Biochemist: The target is the guanine nucleotide exchange factor MSS4: MDDSKPTSSPEGPVDPSLVSEDGKNVKAVLCQRCGSKVLCPGMAVFAEKELFLPSMRKKTSIGQSDGTLDGDTLMAHWLVDDMYTFENVGFTKDVGKVKYLICADCEIGPIGWHCLDDKKSFYVALDRVNHE

The starting design is a 67-residue minibinder: QPPPDYFFFVRGGRLWLSVRGRRYLVTRDGRYLLVRDENGRIAYIFEIIEDSGPPELRFVWESEAAQ

How does it sit?

Structural biologist: Its first strand pairs with the target strand carrying Val89 and Phe91. Binder Arg11 and Arg23 reach acidic target residues, and binder Pro54 rests near target Met83. All structures and binding changes here are computed, not measured.

Biochemist: Give me a verdict on Phe7Ala with Asp51Leu: tighter, looser or the same? Binder Phe7 lies against target Lys59, Gly90, Ile102, Ala104 and Glu107, while Asp51 has no lasting contact.

Structural biologist: Looser than the start, by prediction. Ala7 only grazes target Lys59, and the backbone hydrogen bond to target Phe91 disappears. Losing the ring is the likelier cause, though the mutations come together.

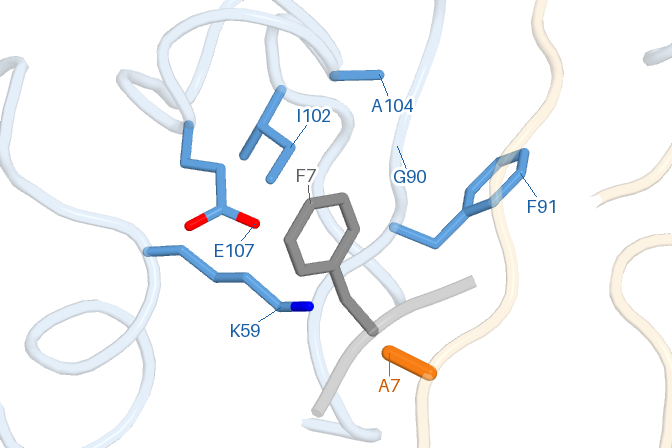
Phe7Ala near target Lys59, Ile102 and Glu107, with the old side chain gray, the new one orange and target residues blue. Dashes in these pictures mark polar contacts in a single prediction; the text follows the consensus of the predictions, so the two can differ.

Biochemist: Binder Val10 touches target Met83 and Tyr84, and Arg23 forms salt bridges with target Asp105 and Glu107. Does binding drop with Val10Tyr and Arg23Tyr?

Structural biologist: Yes, predicted binding drops sharply. Tyr10 additionally reaches target Phe91, but the backbone bond there goes, and Tyr23 holds nothing. Lost charge pairing and crowding could both contribute.

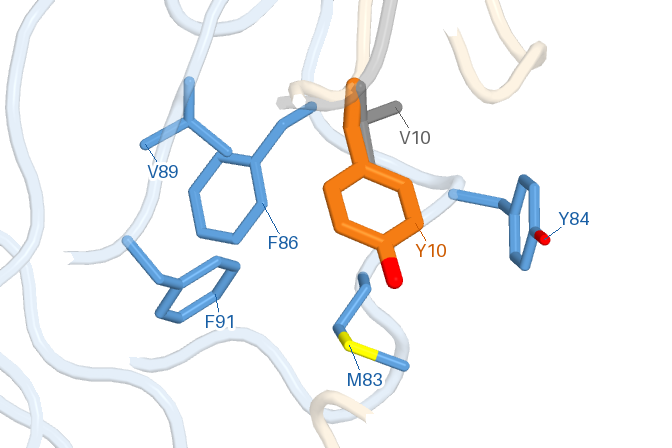
Val10Tyr near target Met83, Tyr84 and Phe91.

Biochemist: Could Gly13Glu boost affinity? That loop glycine just brushes target Tyr84.

Structural biologist: No, predicted binding stays level. Glutamate also only brushes the tyrosine, so its charge apparently finds no partner.

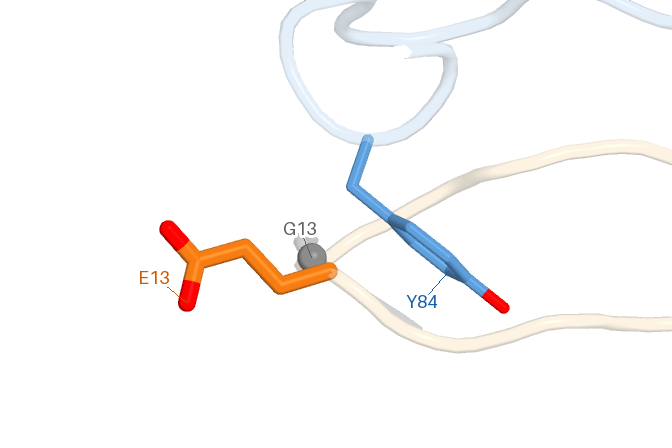
Gly13Glu beside target Tyr84.

Biochemist: Is Phe7Leu with Val10Ile predicted to strengthen or weaken binding? These are the strand residues against target Ile102 and Met83, respectively.

Structural biologist: Neither; it stays about the same. Leu7 keeps the ring's partners except target Ala104, and Ile10 adds target Phe91. Similar hydrophobic side chains seem tolerated.

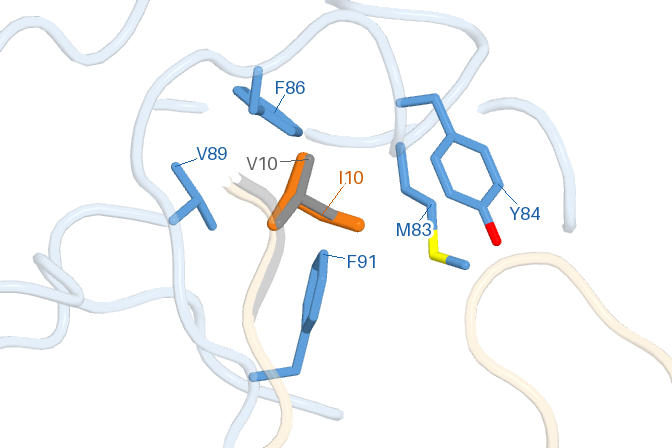
Val10Ile near target Met83, Tyr84 and Phe91.

Biochemist: How does Val35Ala with Gly53Gln compare? Binder Val35 has no regular target partner, and Gly53, in a loop, skims target Met83, Lys119 and Phe122.

Structural biologist: It is predicted to bind more tightly and becomes the best design so far. Gln53 lies against target Met83 and hydrogen-bonds to its backbone and to target Asp82. Those bonds plausibly explain the gain, although neither mutation is tested alone.

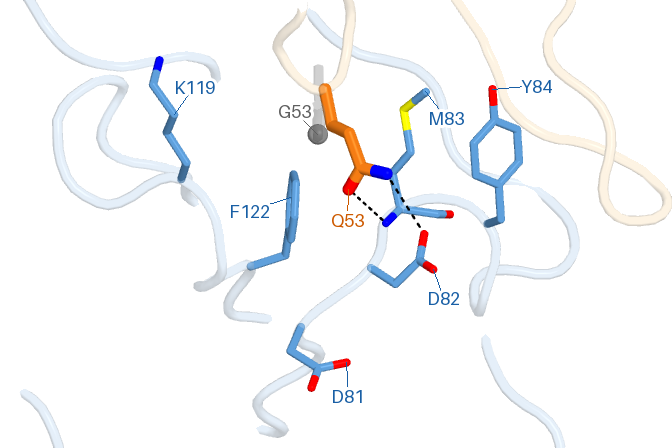
Gly53Gln near target Asp82, Met83 and Phe122.

Biochemist: On that background, what is your verdict on Phe7His with Val10Phe? Phe7 still meets target Lys59, Gly90, Ile102 and Glu107, and Val10 meets target Met83 and Tyr84.

Structural biologist: Far looser, by prediction. No reliable bound arrangement emerges, so I can't describe contacts. A more polar ring at 7 and extra bulk at 10 may both disturb the strand.

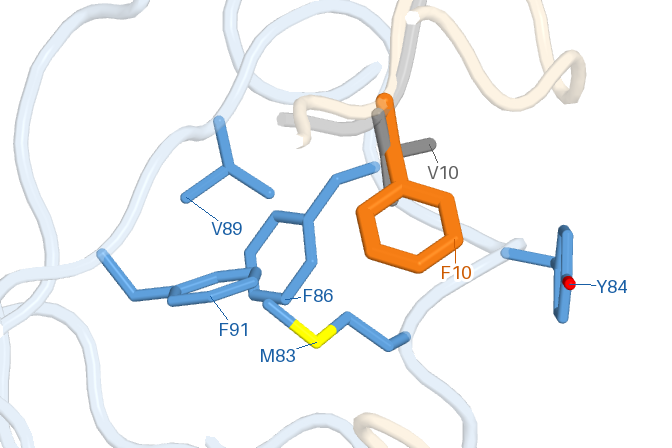
Val10Phe near target Met83, Tyr84 and Val89.

Biochemist: Does binding fall with Gly13Lys, at the glycine grazing target Tyr84?

Structural biologist: No, it is predicted to hold steady. Lysine hydrogen-bonds to that tyrosine's backbone, but competition from water may cancel the benefit.

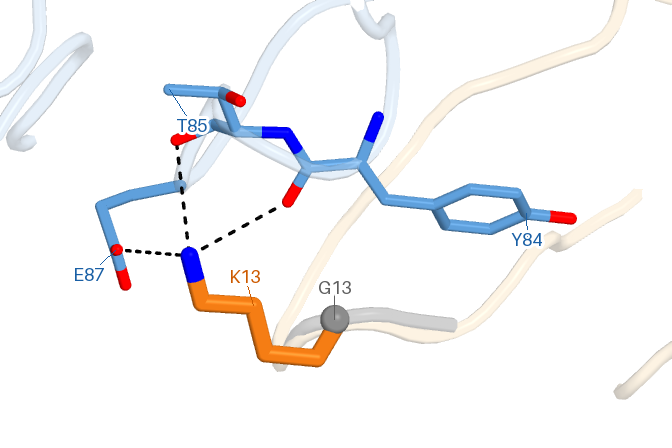
Gly13Lys near target Tyr84, Thr85 and Glu87.

Biochemist: Could Arg11Lys with Leu15Arg improve binding? Arg11 hydrogen-bonds to target Asn88 and pairs with target Asp105. Leu15, on the second strand, rests on target Met83 and Tyr84.

Structural biologist: No, the pair is expected to reduce it. Lys11 keeps the salt bridge but loses the hydrogen bond. Arg15 retains both partners and adds a hydrogen bond to target Tyr84. The cost may come from the lost bond or from placing charge against a hydrophobic patch.

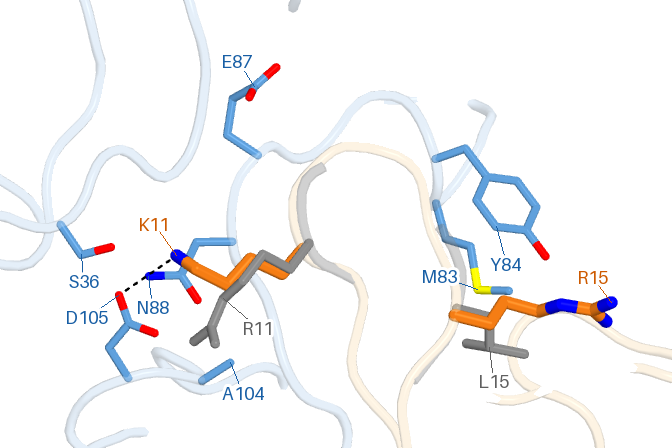
Arg11Lys and Leu15Arg near target Met83, Tyr84, Asn88 and Asp105.

Biochemist: Binder Ser52 lightly touches target Lys119. Does Ser52Thr strengthen or weaken binding?

Structural biologist: Neither, in the prediction. Threonine's contact is just as faint, so the extra methyl group seems to add little.

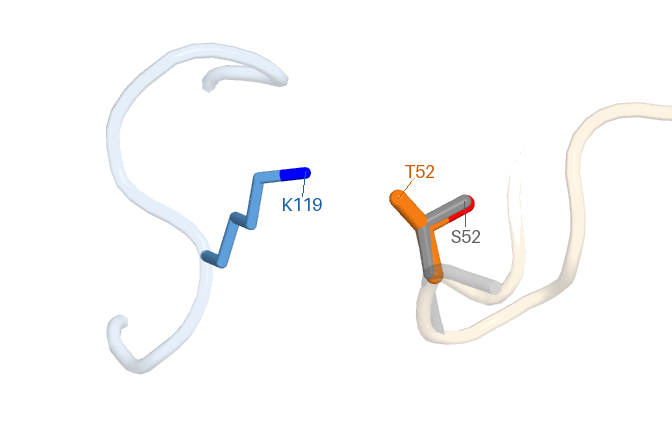
Ser52Thr beside target Lys119.

Biochemist: Compare Arg11Glu plus Gln53Val with the best design so far. The old residues bond to target Asn88 and Asp105, and to target Asp82 and Met83, respectively.

Structural biologist: This candidate is modelled as binding much more weakly. Glu11 puts negative charge beside target Asp105. Val53 still touches target Met83 and gains a backbone bond to target His114, but loses glutamine's hydrogen bonds. Repulsion and those losses probably combine.

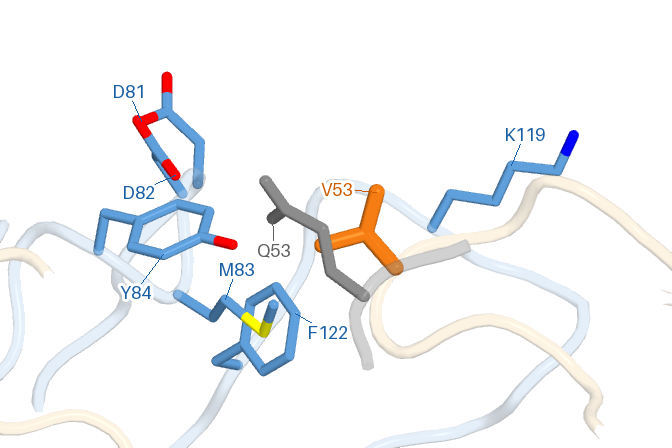
Gln53Val near target Asp82 and Met83.

Biochemist: Tighter, looser or the same for Val10Asn with Gln53Ala? Both old residues lean on target Met83, and Gln53 also supplies those hydrogen bonds.

Structural biologist: Much looser, the prediction says. Asn10 adds hydrogen bonds to the target backbone at Met83 and Asn88 but no longer nestles against Met83, while Ala53 keeps only its packing. The new bonds may not repay burying a polar group and removing glutamine.

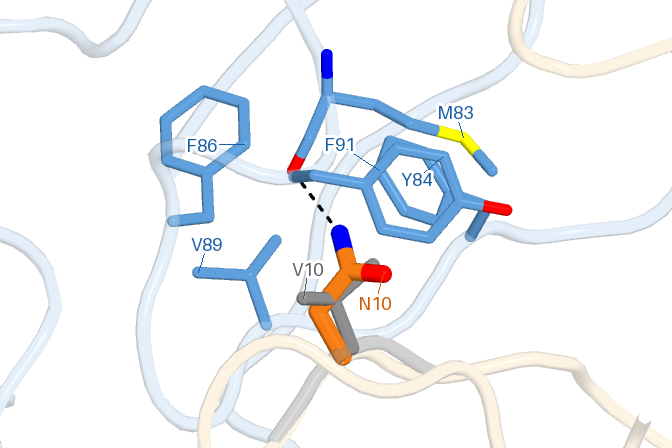
Val10Asn near target Met83, Tyr84 and Val89.

Biochemist: Judge Gly13Glu with Thr27Glu: does binding drop? Gly13 skims target Tyr84, and Thr27, on the third strand, makes no persistent contact.

Structural biologist: No, computed binding holds steady. Neither glutamate gains a partner, which probably explains why.

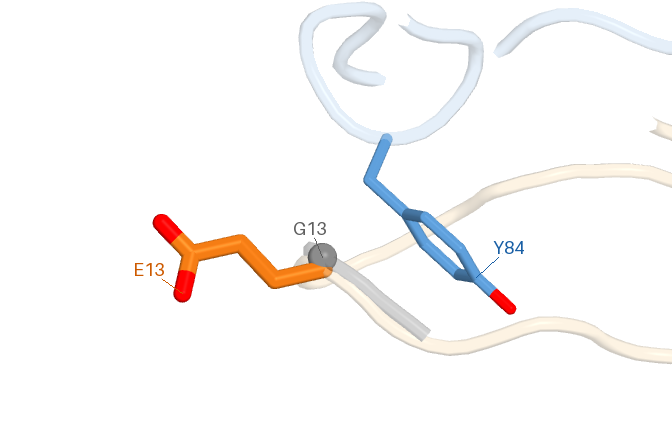
Gly13Glu next to target Tyr84.

Biochemist: Could Gly13Lys with Arg14Glu raise affinity? Both old residues only graze target Tyr84.

Structural biologist: No, it is expected to stay level. Lys13 again bonds to that tyrosine's backbone, and Glu14 remains peripheral. Charge seems to matter little around this turn.

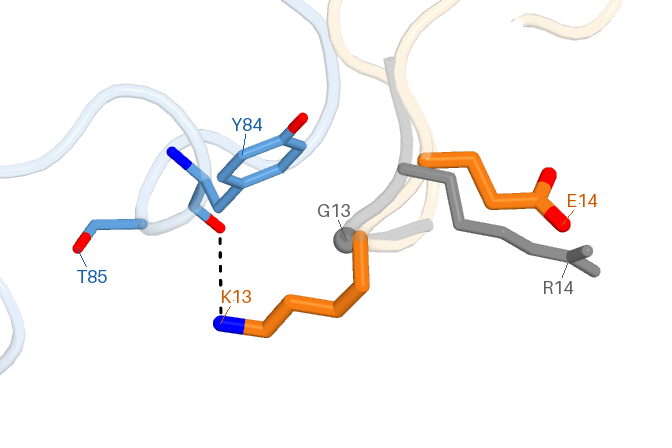
Gly13Lys and Arg14Glu near target Tyr84 and Thr85.

Biochemist: Is Arg11Ile predicted to strengthen or weaken binding? This is the arginine bonded to target Asn88 and Asp105.

Structural biologist: To strengthen it, and the mutation is carried forward. Ile11 gives up both bonds and settles against target Ala104, while binder Phe9 gains contact with target Gly90 and Glu107. Isoleucine favors strands and sheds water easily, which may outweigh the polar bonds.

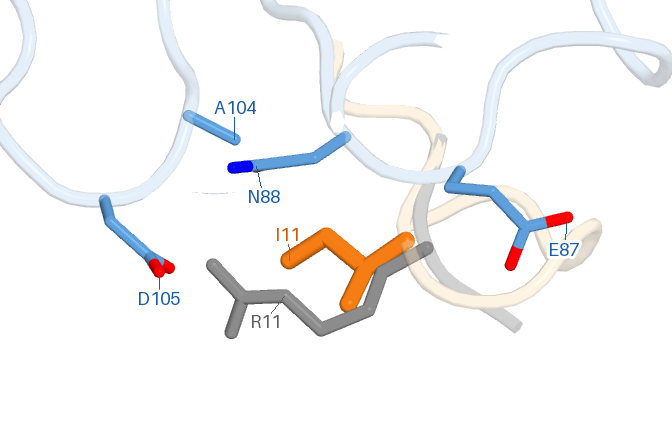
Arg11Ile near target Asn88, Ala104 and Asp105.

Biochemist: How does adding Phe8Trp and Leu57Val compare? Binder Phe8 shares a backbone hydrogen bond with target Phe91, and Leu57 has no stable target contact.

Structural biologist: This candidate is predicted to bind more tightly and becomes the best design so far. Trp8 keeps that bond, Val57 stays uninvolved, and binder Leu15 and Pro54 lose touch with target Met83. The contacts don't explain the gain.

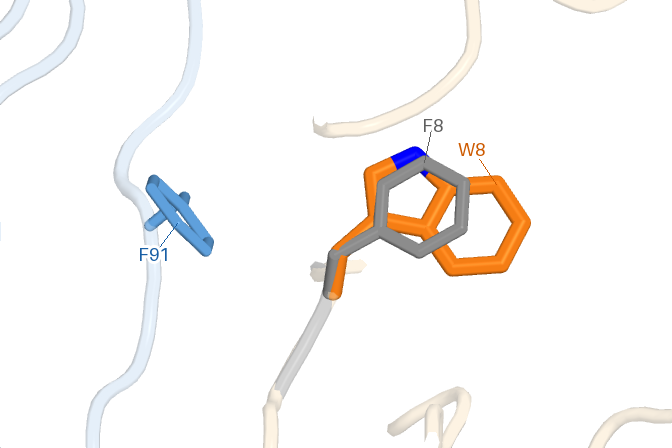
Phe8Trp beside target Phe91.

Biochemist: Your verdict on Tyr6Glu with Trp8Tyr? The old residues make backbone hydrogen bonds to target Lys93 and Phe91, respectively.

Structural biologist: Looser, as computed. Both bonds persist, and Glu6 even adds a salt bridge with target Lys93. The contacts offer no clear cause, though reduced aromatic surface may matter.

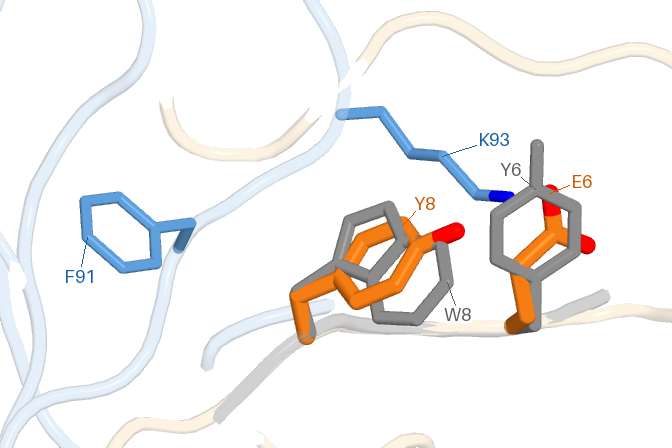
Trp8Tyr and Tyr6Glu near target Phe91 and Lys93.

Biochemist: Does binding drop with Phe9Met and Leu15Gln? Phe9 covers target Gly90, Ala104 and Glu107, and Leu15 touches target Tyr84.

Structural biologist: Yes, predicted binding drops steeply, and the binder can't be placed with confidence. Losing a flat ring and making position 15 polar could each undermine packing.

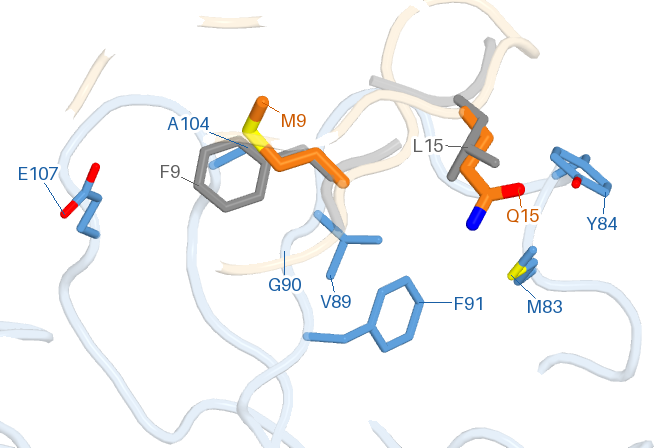
Phe9Met and Leu15Gln near target Tyr84, Gly90, Ala104 and Glu107.

Biochemist: Which design is best overall?

Structural biologist: The one carrying Phe8Trp, Arg11Ile, Val35Ala, Gly53Gln and Leu57Val: QPPPDYFWFVIGGRLWLSVRGRRYLVTRDGRYLLARDENGRIAYIFEIIEDSQPPEVRFVWESEAAQ

It is predicted to bind far better than the start, with a confidently modelled interface.

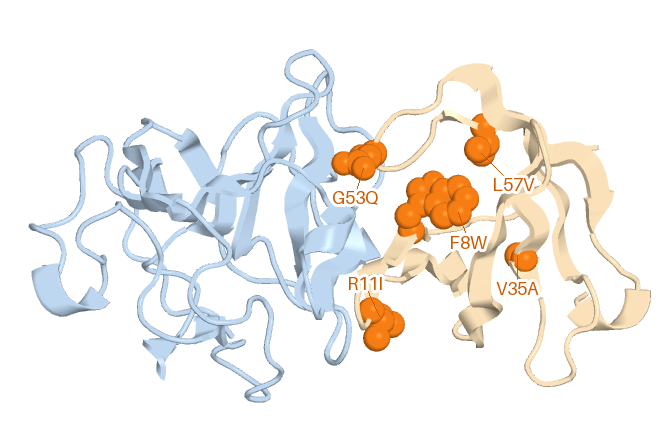
The final complex, with the target pale blue, the binder pale orange and side chains that differ from the start as orange spheres.

Biochemist: So what does this target want from a binder?

Structural biologist: The predictions favor a hydrophobic strand, binder positions 7 to 11, paired with the backbone of target Val89 and Phe91. That means phenylalanine or perhaps leucine at 7, valine or similarly compact isoleucine at 10, and isoleucine at 11 against target Ala104. Binder Trp8, Phe9 and Leu15 also look preferable, though only paired mutations support them. Around the strand, the favored design has Arg23 facing target Glu107 and Gln53 bonding to target Asp82 and Met83. The changes tried at binder positions 13, 14, 27 and 52 make little predicted difference.

With the same caution about pairs, the predictions argue against alanine or histidine at 7, aromatic or polar residues at 10, negative charge at 11, polar residues at 15, and giving up the polar bonds at 23 and 53.